User: The target is the tetratricopeptide TPR_1 repeat-containing protein from Nostocaceae, possibly a single domain of it.

Target sequence: MFFNNSLESQLQRWNEIIHSQPNNPNAYIQRGMFYFKLGKTEESIQDFDTAEKLDSKITLYLWQRGLSYYYVERFADGAKQFEINLTVNAQDVEETVWRYLCIARYLGLSEARNSLLTVKNDPKKIMQSVYDFFAGNCTPDDVLNVGKLQGIKGNFYSHLYLG

Starting minibinder: MGAAYEKAKERLLKALRKAFPDKPEDDIEFLVNVLAGLYFYYPHRANMNEKEFISYMSPTAPELSEDELRKVYRIYKRVLK

A model of the two together, with the target as the first chain:
Amino acid sequence: MFFNNSLESQLQRWNEIIHSQPNNPNAYIQRGMFYFKLGKTEESIQDFDTAEKLDSKITLYLWQRGLSYYYVERFADGAKQFEINLTVNAQDVEETVWRYLCIARYLGLSEARNSLLTVKNDPKKIMQSVYDFFAGNCTPDDVLNVGKLQGIKGNFYSHLYLG
Amino acid sequence: MGAAYEKAKERLLKALRKAFPDKPEDDIEFLVNVLAGLYFYYPHRANMNEKEFISYMSPTAPELSEDELRKVYRIYKRVLK
Repeated sequence: MFFNNSLESQLQRWNEIIHSQPNNPNAYIQRGMFYFKLGKTEESIQDFDTAEKLDSKITLYLWQRGLSYYYVERFADGAKQFEINLTVNAQDVEETVWRYLCIARYLGLSEARNSLLTVKNDPKKIMQSVYDFFAGNCTPDDVLNVGKLQGIKGNFYSHLYLG
Repeated sequence: MGAAYEKAKERLLKALRKAFPDKPEDDIEFLVNVLAGLYFYYPHRANMNEKEFISYMSPTAPELSEDELRKVYRIYKRVLK
């Protein structure tokens, strides 16, 4: 289902939609996400910027652009993007952790730790253990063990955030 | 938000495969991406009524009939609330 051939096929279809509907913001969001998966991270940012220009309310939900900023080392921009997302999704562990990661790369680990936003609970145990690790309340082995207990998806998320 | 987005795509994929067993997998995957994008990036448009939804979807997925789009709309509203 998630083969490289499927990514290229989907990308081509979104290119066709953008050609016929150049003012459709969802088409740029989707192409930007496929560009990111293909490692074309600057192209992904350009598409997310176009979507935002077409509908400025998208900025509040544009978490994927924050990831793209991180991977092109625009850490201040990434931190700001996740802060904007957290205004409408304040208890999201993933966005909280990505904001931390951006600040750590931008200003260092001490500042990131001091500014880590409080999240009470996440219903997915792997996400809770990831938060606890960055808060200094558990070890990397604790996160890996929770990931193993939660199967293939849990192993994926533990590797993603530890790795 | 990434995990919630991927979980929603999995739920949509399961429901759309069941509803359209004879459609190509690429068409189903495309629909999943359109719907998840609408819900997660456009919450102000997530509550489109059926008429609005069909108007948005018709030029985006011209291979689907209006009756098929009504079926897609029902799945969208049920799965993503």

Advisor: All structures and outcomes here come from computation, with nothing measured experimentally.

User: What do the binder replacements L13R and L38V do in the first round?

Advisor: Computed binding holds level, so the starting design remains the incumbent. Position 13, in helix 1, has no lasting target contact as either residue. Position 38, in helix 2, only grazes target N26 before and after. Elsewhere, binder E29 and Y42 lose some contacts without evident cost.

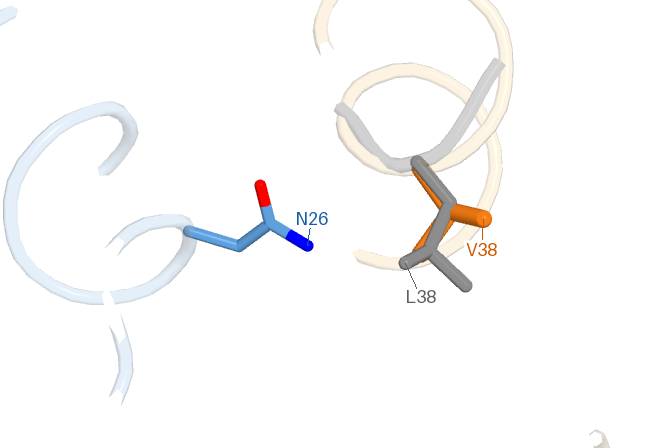
L38V beside target N26, with the old side chain gray, the new one orange and target residues blue. In every panel, a dashed line is a polar contact in that particular model; the text goes by what most predictions agree on, which may be fewer bonds.

User: What about N33H with H44D?

Advisor: The pair ranks alongside the incumbent and is set aside. In helix 2, H33 keeps the asparagine's backbone hydrogen bond to target Q30 and its contact with F34. In the following loop, D44 trades a hydrogen bond to target D55 and packing against K57 for a salt bridge to K57, possibly an even exchange.

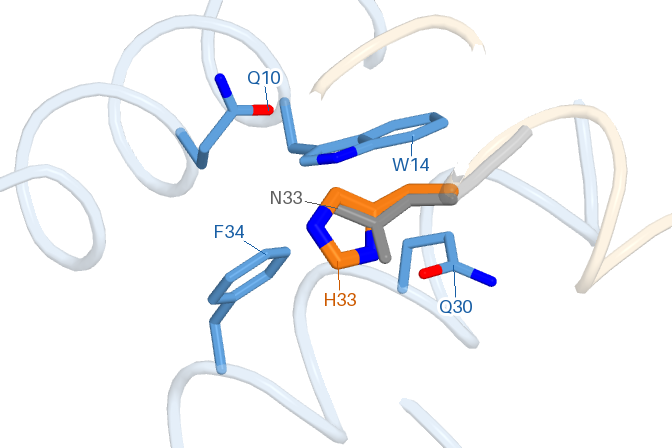
N33H with target Q10, W14, Q30 and F34.

User: How does P59M fare?

Advisor: It ranks worse and is dropped. Both residues, in helix 3, make a backbone hydrogen bond to target Q21, so the contacts don't explain the decline. Proline's rigid ring may help set the local shape.

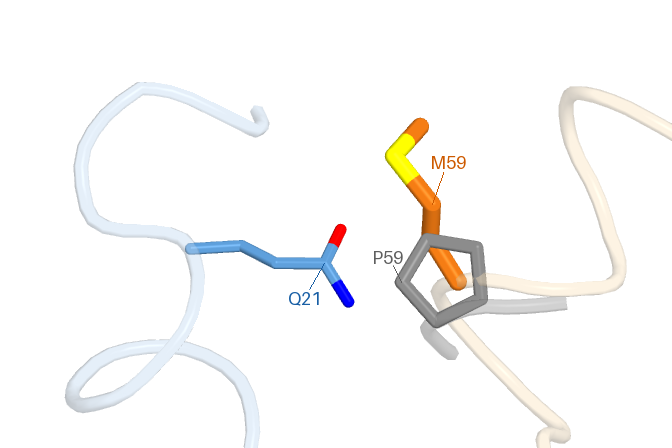
P59M next to target Q21.

User: And Y41F together with T60M?

Advisor: Computed binding goes up, making this the new incumbent. In helix 2, F41 lacks the tyrosine's hydrogen bond to target W63 and exchanges contact with Y61 for Q64, while staying against I29, M33, L62 and W63. In helix 3, T60 only skims the target, whereas the longer M60 rests against target I17 and makes a backbone hydrogen bond to R13. Better nonpolar contact is a plausible cause, but neither replacement can be credited alone.

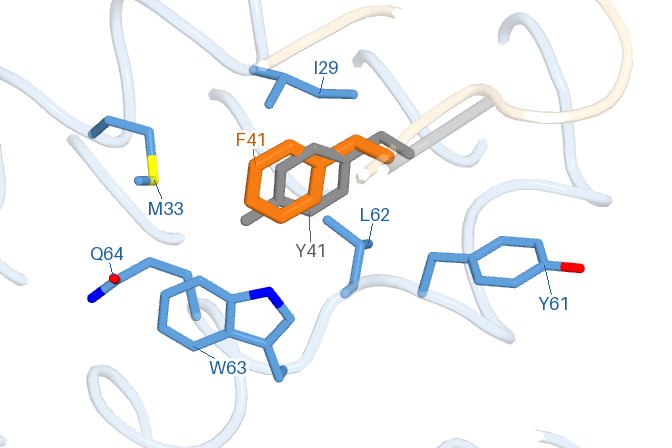
Y41F among target I29, M33, Y61, L62, W63 and Q64.

User: What happens with D26E?

Advisor: The ranking is unchanged, and D26 stays. The longer acid in helix 2 keeps the hydrogen bond to target S9 and the backbone bond to Q10, so its extra reach appears to add nothing.

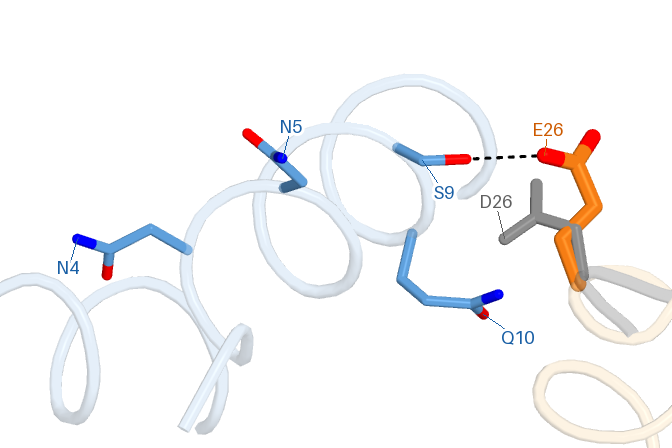
D26E near target N4, N5, S9 and Q10.

User: What does A3R do?

Advisor: It ties with the incumbent in silico and is not kept. Near the start of helix 1, arginine preserves alanine's backbone hydrogen bond to target E94, adds salt bridges to E94 and D122, and lies against M127. The cost of pinning down a flexible, well-hydrated side chain may offset those gains.

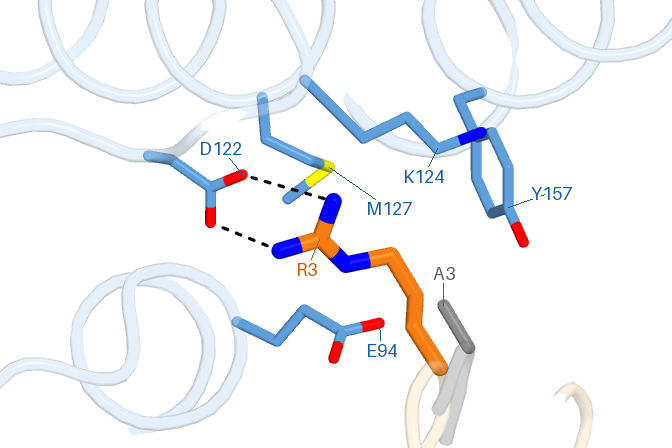
A3R with target E94, D122, K124, M127 and Y157.

User: How about F30E?

Advisor: Computed binding goes down sharply, and the replacement is discarded. F30, in helix 2, sits against target R13, W14 and I17. Glutamate forms a salt bridge with R13 and still touches I17, but loses W14. Binder Y42, H44 and M60 also lose hydrogen bonds. A charge pair seems a poor substitute for covering this largely nonpolar patch.

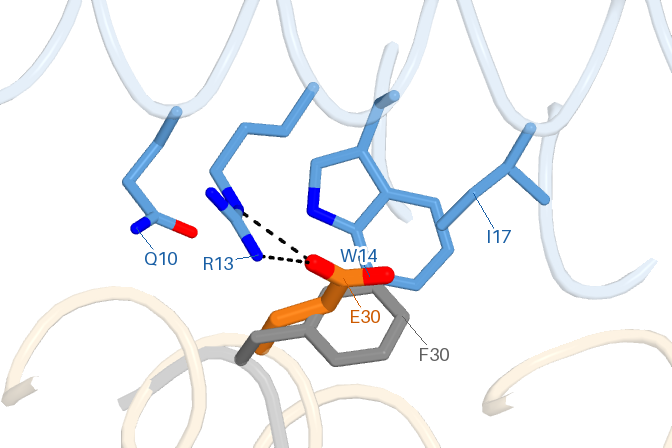
F30E facing target Q10, R13, W14 and I17.

User: And D26Y?

Advisor: It performs on a par with the incumbent, which stays. Tyrosine hydrogen-bonds to the backbone of target S9, retains the backbone bond to Q10, and spreads over S9, Q10 and R13. Position 26 apparently needs no negative charge and gains little from bulk.

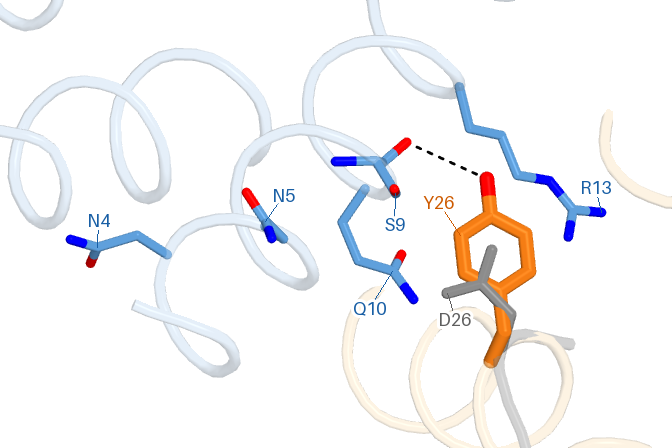
D26Y beside target N4, N5, S9, Q10 and R13.

User: What comes of E25F with F30I?

Advisor: Computed binding barely moves, so neither is adopted. Position 25, in helix 2, makes no persistent target contact either way. I30 covers target R13, W14 and I17 as phenylalanine does, although binder M60 and E63 lose their bonds to R13. Set against the glutamate result, this suggests that position 30 needs nonpolar bulk but not necessarily a ring.

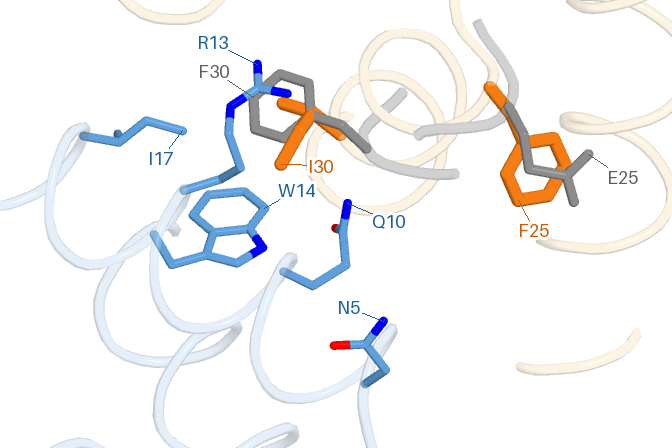
F30I and E25F with target N5, Q10, R13, W14 and I17.

User: What is the effect of Y42M?

Advisor: It outperforms the incumbent in silico and takes its place. In the loop after helix 2, Y42 contacts target P25, D55 and I58 and hydrogen-bonds to D55. Methionine keeps P25 and I58, adds N26 and gives up D55, against which binder H44 now settles. A flexible nonpolar chain may fit between the proline and isoleucine more comfortably than a rigid ring.

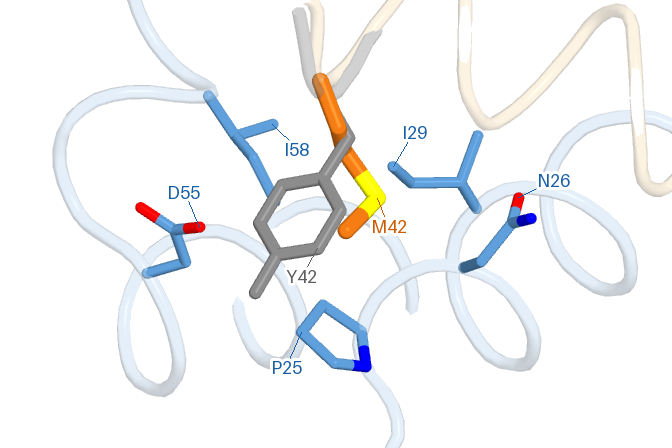
Y42M among target P25, N26, I29, D55 and I58.

User: What about E6Q?

Advisor: The ranking holds steady, and E6 is retained. Neither residue at this helix 1 position engages the target consistently, which probably explains why removing the charge matters so little.

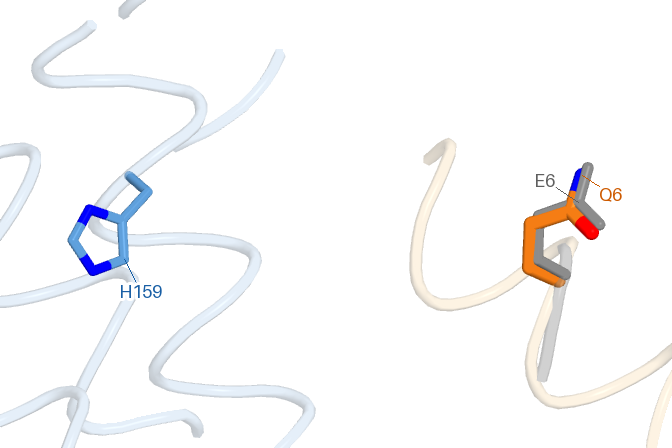
E6Q near target H159.

User: How does F41V do?

Advisor: It ranks level with the incumbent, so F41 stays. Valine keeps target I29 and W63, loses M33 and L62, and picks up Y61. This hydrophobic surface seems to accept a much smaller nonpolar side chain.

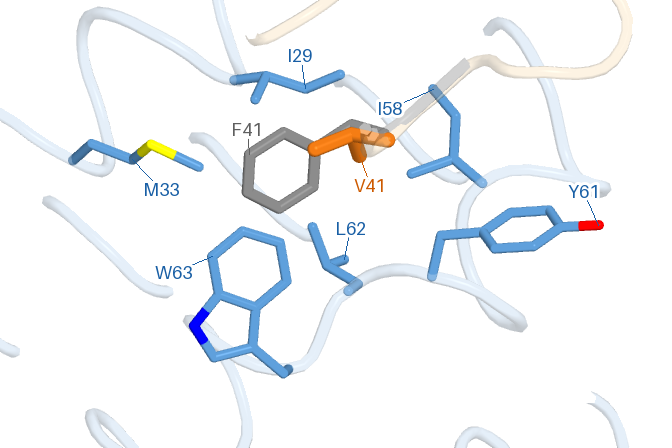
F41V with target I29, M33, I58, Y61, L62 and W63.

User: And F41Y with E63D?

Advisor: Computed binding is essentially unchanged, and the incumbent stands. Y41 regains the hydrogen bond to target W63 and adds Y61 and Q64 to its contacts. In the loop after helix 3, the shorter D63 loses the salt bridge to target R13, while binder D26 forms one. Tolerance of tyrosine hints that T60M drives the earlier paired gain, though effects could be cancelling here.

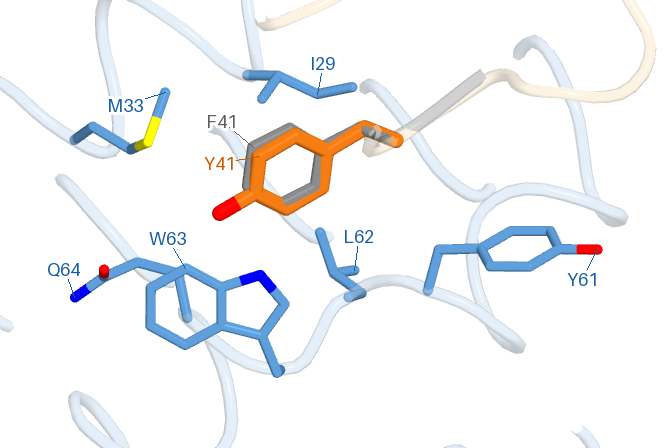
F41Y against target I29, M33, Y61, L62, W63 and Q64.

User: What do A3I and V34L do together?

Advisor: They match the incumbent in silico and are not carried forward. I3 keeps the backbone bond to target E94 and adds packing with E94, K124, M127 and Y157. As with arginine, more contact here brings no predicted gain. In helix 2, L34 repeats valine's contact with target W14 and backbone hydrogen bond to N26.

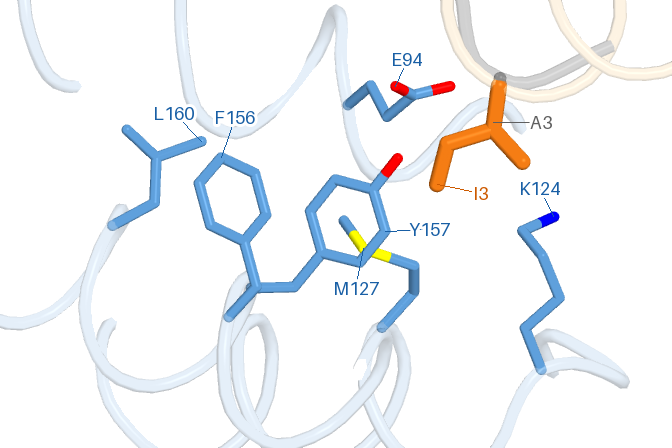
A3I with target E94, K124, M127, F156, Y157 and L160.

User: What about V34T?

Advisor: Computed binding stays flat, so V34 remains. Threonine has nearly valine's shape and keeps the same contacts with target W14 and N26, suggesting room for a little polarity.

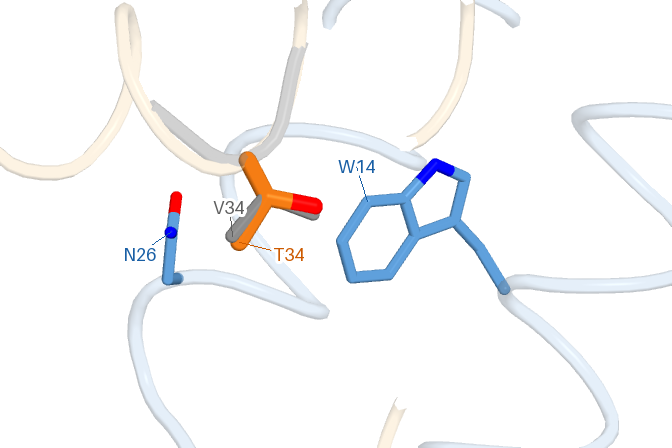
V34T beside target W14 and N26.

User: Which design is best overall?

Advisor: The one carrying Y41F, Y42M and T60M. It ranks far better than the start, and its interface is predicted with confidence.

Final sequence: MGAAYEKAKERLLKALRKAFPDKPEDDIEFLVNVLAGLYFFMPHRANMNEKEFISYMSPMAPELSEDELRKVYRIYKRVLK

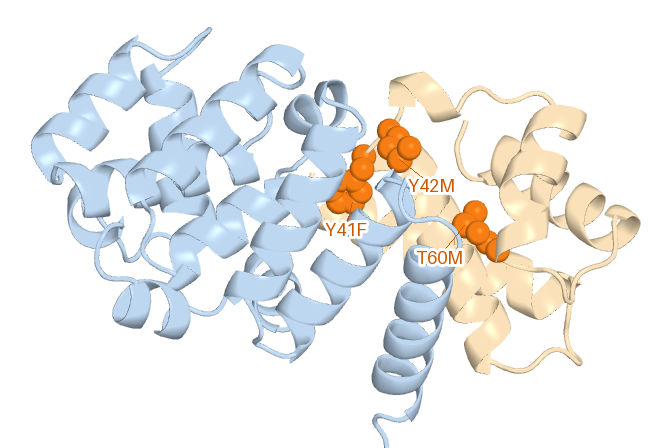
The final complex, with the target pale blue, the binder pale orange and side chains that differ from the start as orange spheres.

User: What does this target want from a binder?

Advisor: The predictions favor nonpolar coverage of its hydrophobic patches. Target W14 and I17 suit phenylalanine or isoleucine at binder position 30, with methionine at 60 alongside. The target surface around I29 and W63 accepts phenylalanine, tyrosine or valine at binder 41. Against target P25 and I58, methionine is preferred to tyrosine at binder 42.

Polar contacts surround these patches in the model: the binder's N-terminal backbone meets target E94, binder H44 and R45 meet target D55, and binder D27 and E63 meet target R13. Binder positions 3, 26 and 34 tolerate varied side chains, but extra contacts at 3 and 26 bring no computed benefit.

The predictions argue against methionine in place of binder P59 and, most strongly, against an acid at binder position 30, even one that forms a salt bridge.